Student: The target is the FAD assembly factor SdhE from Rhodospirillales: MDARRRRILFRARHRGTHETDLLVGGFVAETIGTLDEAGLDALEAVLELPDPDLFDWLTGRRAVPAEAETPMLRAMVDWTQARRGAGRG

The starting minibinder is: MDELEKELQEKGRKAAKLGMSGATAAFYALLIAYKTGNTAFIDSFADKYSEEDLEKLFGSPSASKEDTKKLVKDYRELLKKAREELRKRAQ

Computed backbone of the complex, before any changes:
């Protein structure tokens, strides 16, 4: 894994709360190997969003507002919620 | 790498070169969903974004309306292919 991908994964896993580290880090760990440079740009745009917003959206506490909807954020939210649903309703 | 994965990557790179960040994100999110078998994303995205919504998402000051409509059409076609392929693999 090159330096860029290592840095992105490290930042995804070290966001400052255990829940955010697990949710965001999990998505990035599963997907970063799929992405070329343009894909990494799209991923990083989502990772730059504020952690309180990401947490609320990933957990379903708040819906993603229309202005923030992007396909990559939607993929992250859907992936996260599918995996959490497997553990508890 | 299978042929649908290659096509999704190529469209993502094309969108990125055109400065179309929304389209770029869409093609790569679909690539991820396809490679990870995430049928929930594919089904949800088809219902959430109409063709008109996709044109707004894909649009960019750096891209013509013709390029935007072409990439929206390409995206919808690849979405259908990915959905069909994942359903075949599940059977």
């Amino acid at each position: 894994m090159d330096a860029r991908r290592r840095r992105i994964l490290f930042r995804a896993r070290h966001r400052g709360t255990h829940e955010t580290d697990l949710l965001v880090g999990g998505f990035v760990a599963e997907t970063i190997g799929t992405l070329d440079e343009a894909g990494l740009d799209a991923l990083e745009a989502v990772l730059e969003l504020p952690d309180p917003d990401l947490f609320d959206w990933l957990t379903g506490r708040r819906a993603v507002p229309a202005e923030a909807e992007t396909p990559m954020l939607r993929a992250m939210v859907d992936w996260t919620q599918a995996r959490r649903g497997a553990g508890r309703g | 790498m299978d042929e649908l994965e290659k096509e999704l990557q190529e469209k993502g790179r094309k969108a990125a070169k055109l400065g179309m960040s929304g389209a770029t994100a869409a093609f790569y999110a679909l690539l991820i969903a396809y490679k990870t078998g995430n049928t929930a994303f594919i089904d949800s995205f088809a219902d959430k974004y109409s063709e008109e919504d996709l044109e707004k998402l894909f649009g960019s000051p750096s891209a013509s309306k013709e390029d935007t409509k072409k990439l929206v059409k390409d995206y919808r076609e690849l979405l259908k292919k990915a959905r069909e392929e994942l359903r075949k693999r599940a059977q």

Tutor: All structures and outcomes here are computed predictions, not measurements.

Student: The binder's Ile32 rests against target Phe27, Thr31, Leu35 and Met72, and its Lys35 against target Thr34. With I32D+K35Y, which direction would binding move?

Tutor: Sharply downward, the predictions say, with no reliable bound structure. Burying a charge in a largely nonpolar patch is the likely problem, though K35Y may contribute.

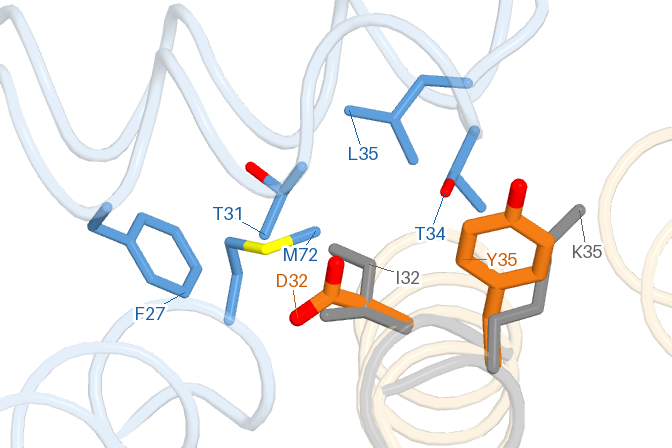
I32D+K35Y overlaid on the earlier pose near target Phe27, Thr34 and Met72, with old side chains gray, new ones orange and target residues blue. Each close-up shows one of several predicted models, with close polar atoms joined by dashes; the text counts only contacts that most of the models share.

Student: Binder Leu31 touches target Thr34, while binder Ala40 has no steady partner. Is L31M+A40K a help, a hindrance, or neither?

Tutor: A predicted help, and this mutant becomes the parent sequence. Met31 keeps the Thr34 contact and Lys40 grazes target Asp78 and Gln81, though binder Tyr28 loses target Leu35. Flexible methionine may fit better, or lysine may attract Asp78; their effects can't be separated.

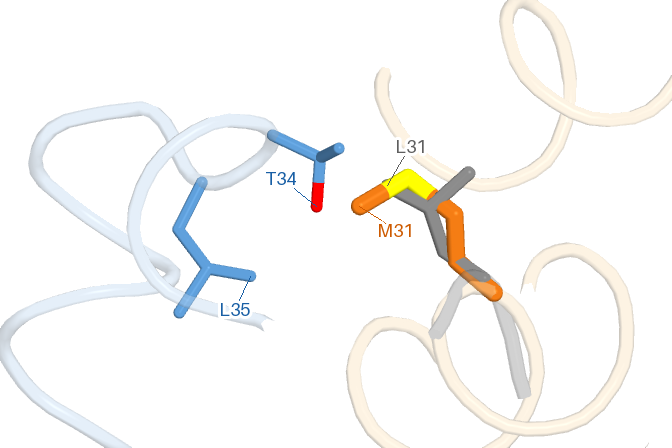
L31M beside target Thr34 and Leu35.

Student: Binder Thr24 only brushes target Ala38. Would ordering T24V give me a better binder?

Tutor: No, a much worse one is predicted, with no convincing placement on the target. Valine is similar in size, so the lost hydroxyl may matter, but the contacts don't explain this.

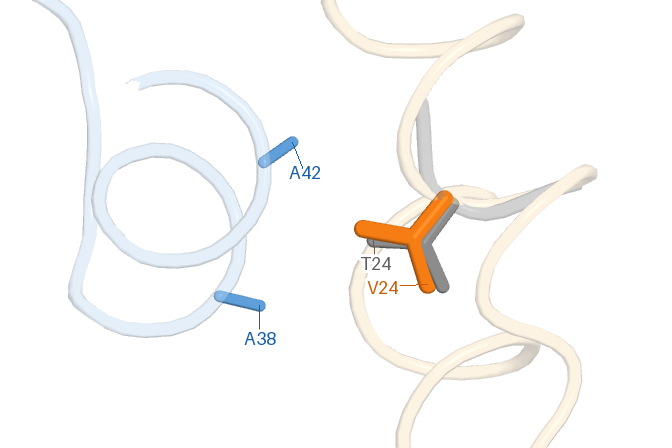
T24V overlaid on the earlier pose near target Ala38 and Ala42.

Student: Binder Ala25 just reaches target Ala42, Pro71 and Met72. If the parent sequence acquires A25S, where does binding go?

Tutor: Strongly upward, as modelled, so the substitution is kept. Ser25 sits against Pro71 and hydrogen-bonds to the Met72 backbone. Its hydroxyl probably adds an anchor while remaining small enough for a tight space.

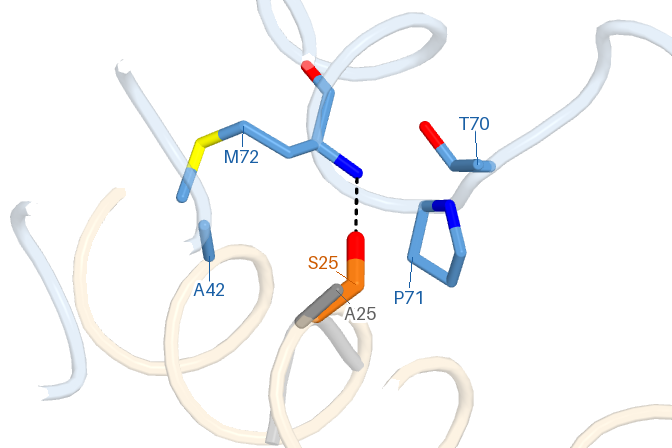
A25S beside target Ala42, Pro71 and Met72.

Student: Binder Tyr28 hydrogen-bonds to target Asp36 and lies against it, Ala38 and Gly39. Binder Phe41 meets target Arg74 and Ala75. What is your verdict on Y28M+F41I?

Tutor: A large predicted hindrance, and no dependable complex emerges. Removing two broad aromatic rings and a hydrogen-bonding hydroxyl plausibly loosens the grip of both the second and third helices.

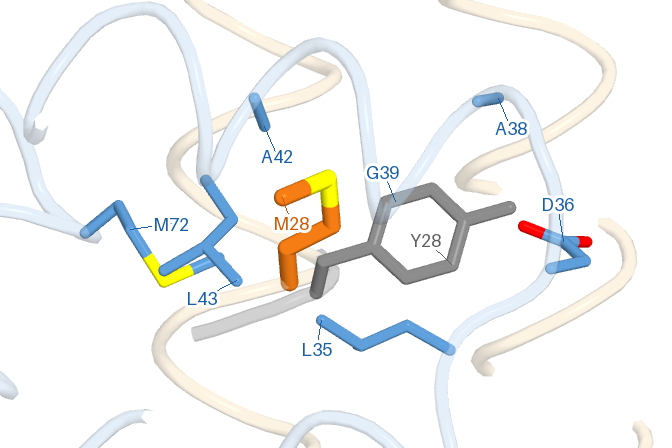
Y28M overlaid on the earlier pose near target Asp36, Ala38 and Gly39.

Student: Would S25W+F41E give me a better binder? It replaces the serine bonded to target Met72 and the ring touching target Arg74 and Ala75.

Tutor: No, expect a far worse one. The binder docks differently, with Trp25 against target Leu35, Gly39, Pro71 and Met72, and Glu41 lacking a steady partner. Tryptophan's bulk may force the shift, while glutamate gives up the ring's packing.

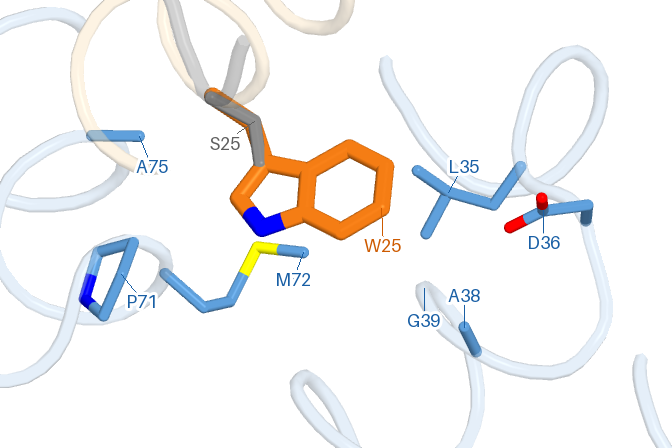
S25W near target Leu35, Pro71 and Met72, with the old binder overlaid on the new pose.

Student: S25D+Y28L changes the residues hydrogen-bonded to target Met72 and Asp36. Which way would binding move?

Tutor: Far downward, by prediction, with no trustworthy arrangement of the pair. Charged aspartate is costly to bury, and leucine's side chain cannot hydrogen-bond, so either could be responsible.

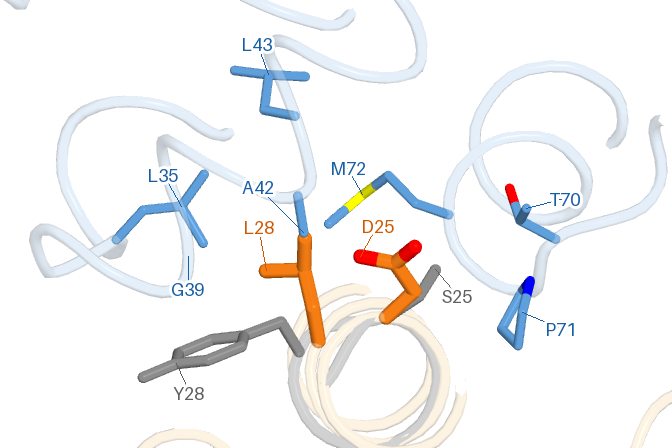
S25D+Y28L overlaid on the earlier pose near target Gly39, Pro71 and Met72.

Student: Binder Lys35 contacts target Thr34, and binder Phe45 contacts target Pro71. Does K35R+F45Y help, hinder, or neither?

Tutor: It helps predicted binding, and both substitutions join the parent sequence. Arg35 and Tyr45 keep those partners, and binder Thr36 now meets target Trp79. These conservative changes may let the binder settle more snugly.

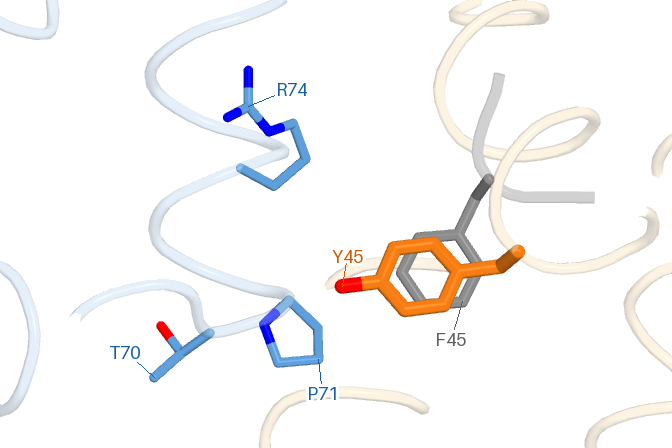
F45Y beside target Thr70, Pro71 and Arg74.

Student: Binder Gln9 touches target Asp36 and hydrogen-bonds to its backbone, and binder Tyr28 bonds to the same residue. Would ordering Q9N+Y28I get me a better binder?

Tutor: No, a far worse one is expected, and its position on the target is uncertain. Asparagine has less reach and isoleucine has no hydroxyl, so both holds on Asp36 may fail.

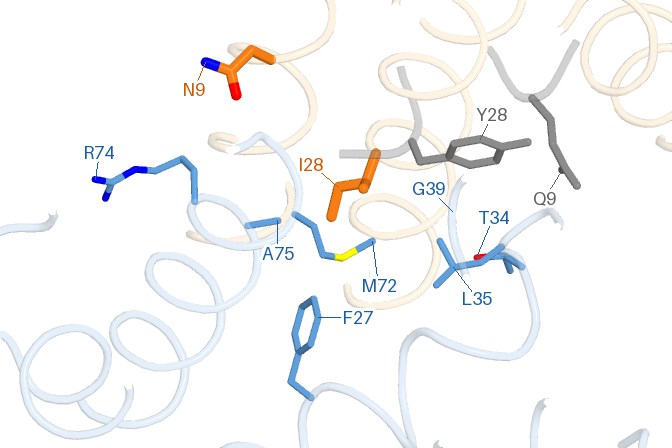
Q9N+Y28I with target Thr34, Leu35, Gly39 and Met72.

Student: Binder Arg13 forms a salt bridge with target Asp36, and binder Ile32 covers the patch around target Phe27 and Met72. Where would R13Y+I32H take binding?

Tutor: Steeply downward in the predictions, which find no firm docking. Tyrosine cannot form the salt bridge, and polar histidine probably suits that greasy patch poorly.

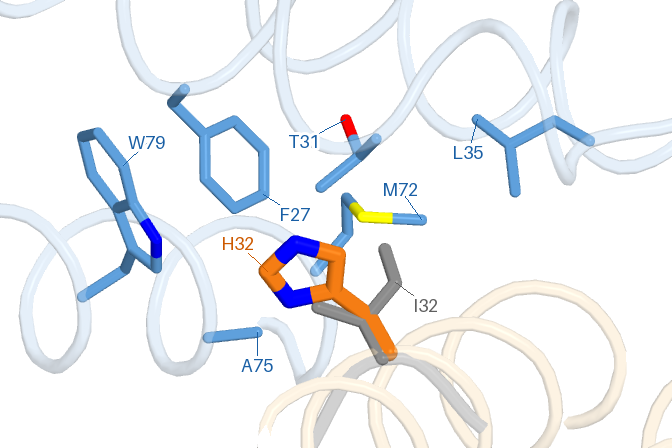
I32H overlaid on the earlier pose near target Phe27, Leu35 and Met72.

Student: Binder Arg35 leans on target Thr34. Could you give me your verdict on reverting it with R35K?

Tutor: Neither help nor hindrance, really: predicted binding is about level, and Arg35 stays. Lysine touches Thr34 too, so either long, positive side chain seems to serve. That points to F45Y as the source of the earlier gain.

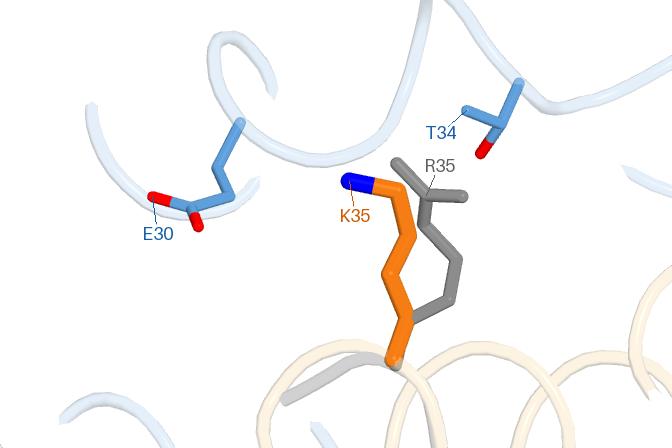
R35K beside target Glu30 and Thr34.

Student: Would R13Q, replacing the salt-bridge partner of target Asp36, give me a better binder?

Tutor: No, an equivalent one as computed, so the parent sequence keeps Arg13. Gln13 hydrogen-bonds to Asp36, while binder Met31 loses touch with target Thr34. A neutral hydrogen bond can apparently stand in for the charge pair.

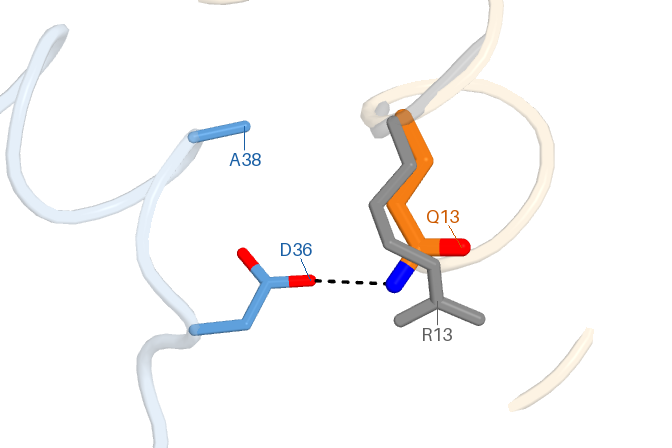
R13Q beside target Asp36 and Ala38.

Student: Binder Ser25 sits at target Pro71 and Met72, and Asn38, in a binder loop, touches target Asp78. With S25E+N38E, which direction would binding move?

Tutor: Far downward, as modelled. Glu25 keeps the Pro71 contact and the Met72 backbone bond, and adds a hydrogen bond to target Thr70, but Glu38 has no steady partner. Other contacts rearrange: binder Phe41, for instance, trades target Pro71 and Arg74 for Asp78 and Ala82. Burial of Glu25, or repulsion between Glu38 and Asp78, may outweigh the added bonding.

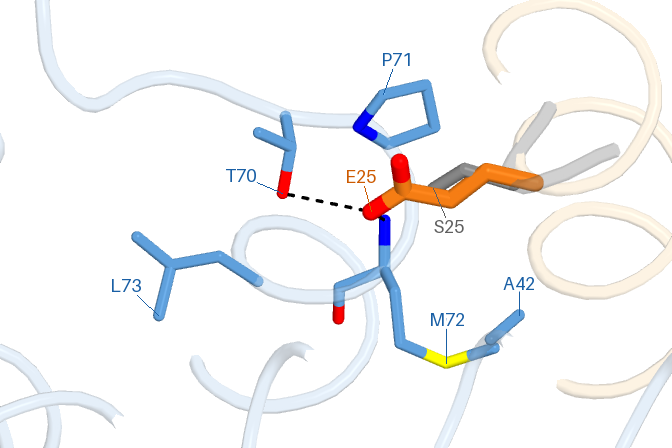
S25E beside target Thr70, Pro71 and Met72.

Student: Binder Ala26 lies against target Pro71. Is A26N a help, a hindrance, or neither?

Tutor: A major hindrance is predicted, leaving no credible bound structure. The helix probably approaches the proline ring too closely to admit a larger, polar side chain.

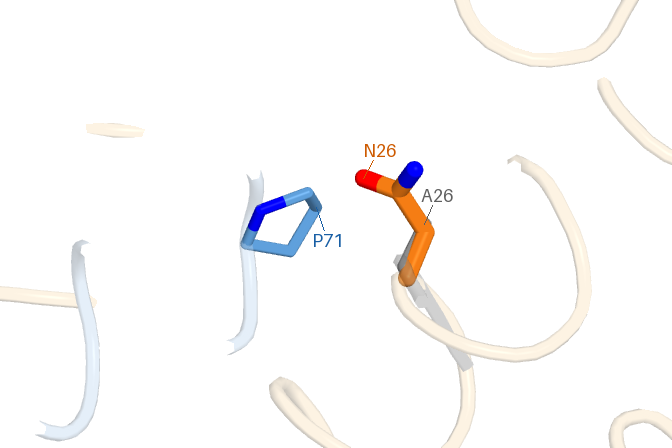
A26N beside target Pro71.

Student: Binder Tyr28 holds target Asp36, and binder Ala29 touches target Pro71. Would ordering Y28I+A29Y improve on what I have?

Tutor: No, this mutant is predicted to bind far worse and cannot be placed reliably. It removes the tyrosine's hydrogen bond, and the new ring may crowd Pro71.

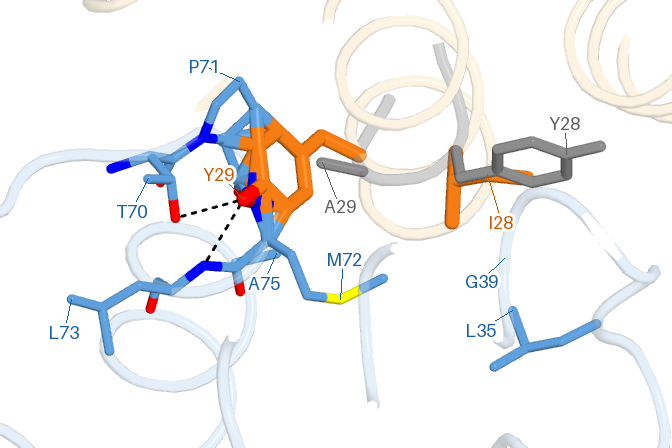
Y28I+A29Y with target Leu35, Gly39, Pro71 and Met72.

Student: Suppose the parent sequence acquires Q9F+A26V, changing the glutamine bonded to target Asp36 and the alanine against target Pro71. Where does binding go?

Tutor: A long way down, by prediction, with no clear docking. Phenylalanine cannot make glutamine's hydrogen bond, and branched valine may be too wide beside Pro71; either could explain it.

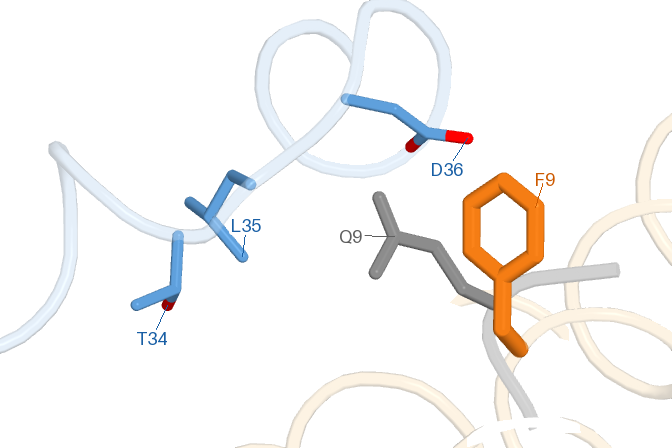
Q9F with target Thr34, Leu35 and Asp36.

Student: What is your verdict on Y28L alone, replacing the ring that meets target Asp36, Ala38 and Gly39?

Tutor: A severe predicted hindrance, with no well-defined complex. Here the loss of Tyr28 is isolated, suggesting that a plain hydrophobic side chain cannot replace its flat ring and hydroxyl.

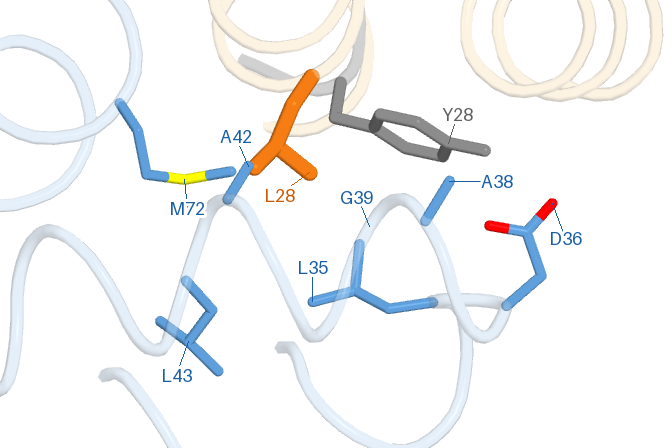
Y28L overlaid on the earlier pose near target Asp36, Ala38 and Gly39.

Student: Which design is best overall?

Tutor: The one carrying A25S+L31M+K35R+A40K+F45Y, predicted to bind far better than the start: MDELEKELQEKGRKAAKLGMSGATSAFYALMIAYRTGNTKFIDSYADKYSEEDLEKLFGSPSASKEDTKKLVKDYRELLKKAREELRKRAQ

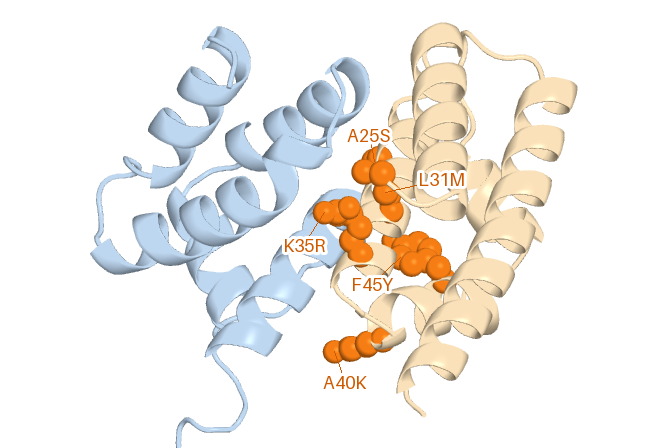
The final complex, with the target pale blue, the binder pale orange and side chains that differ from the start as orange spheres.

Student: What does this target want from a binder?

Tutor: The predictions favor a closely fitting second helix. Around target Pro71, that means small residues: serine at binder position 25, bonded to the target's Met72 backbone, and alanines at 26 and probably 29. Binder Tyr28 supplies a ring and a hydrogen bond to target Asp36, supported by binder Gln9 and either arginine or glutamine at 13.

They also appear to favor nonpolar Ile32 on the patch around target Phe27, Leu35 and Met72, and aromatic Phe41 and Tyr45 on the binder's third helix, though that evidence comes from paired substitutions. Binder position 35 accepts lysine or arginine, and its Thr24 is worth keeping despite little contact. For predicted binding, avoid replacing Tyr28, adding bulk or charge to the small residues facing Pro71, or making position 32 polar.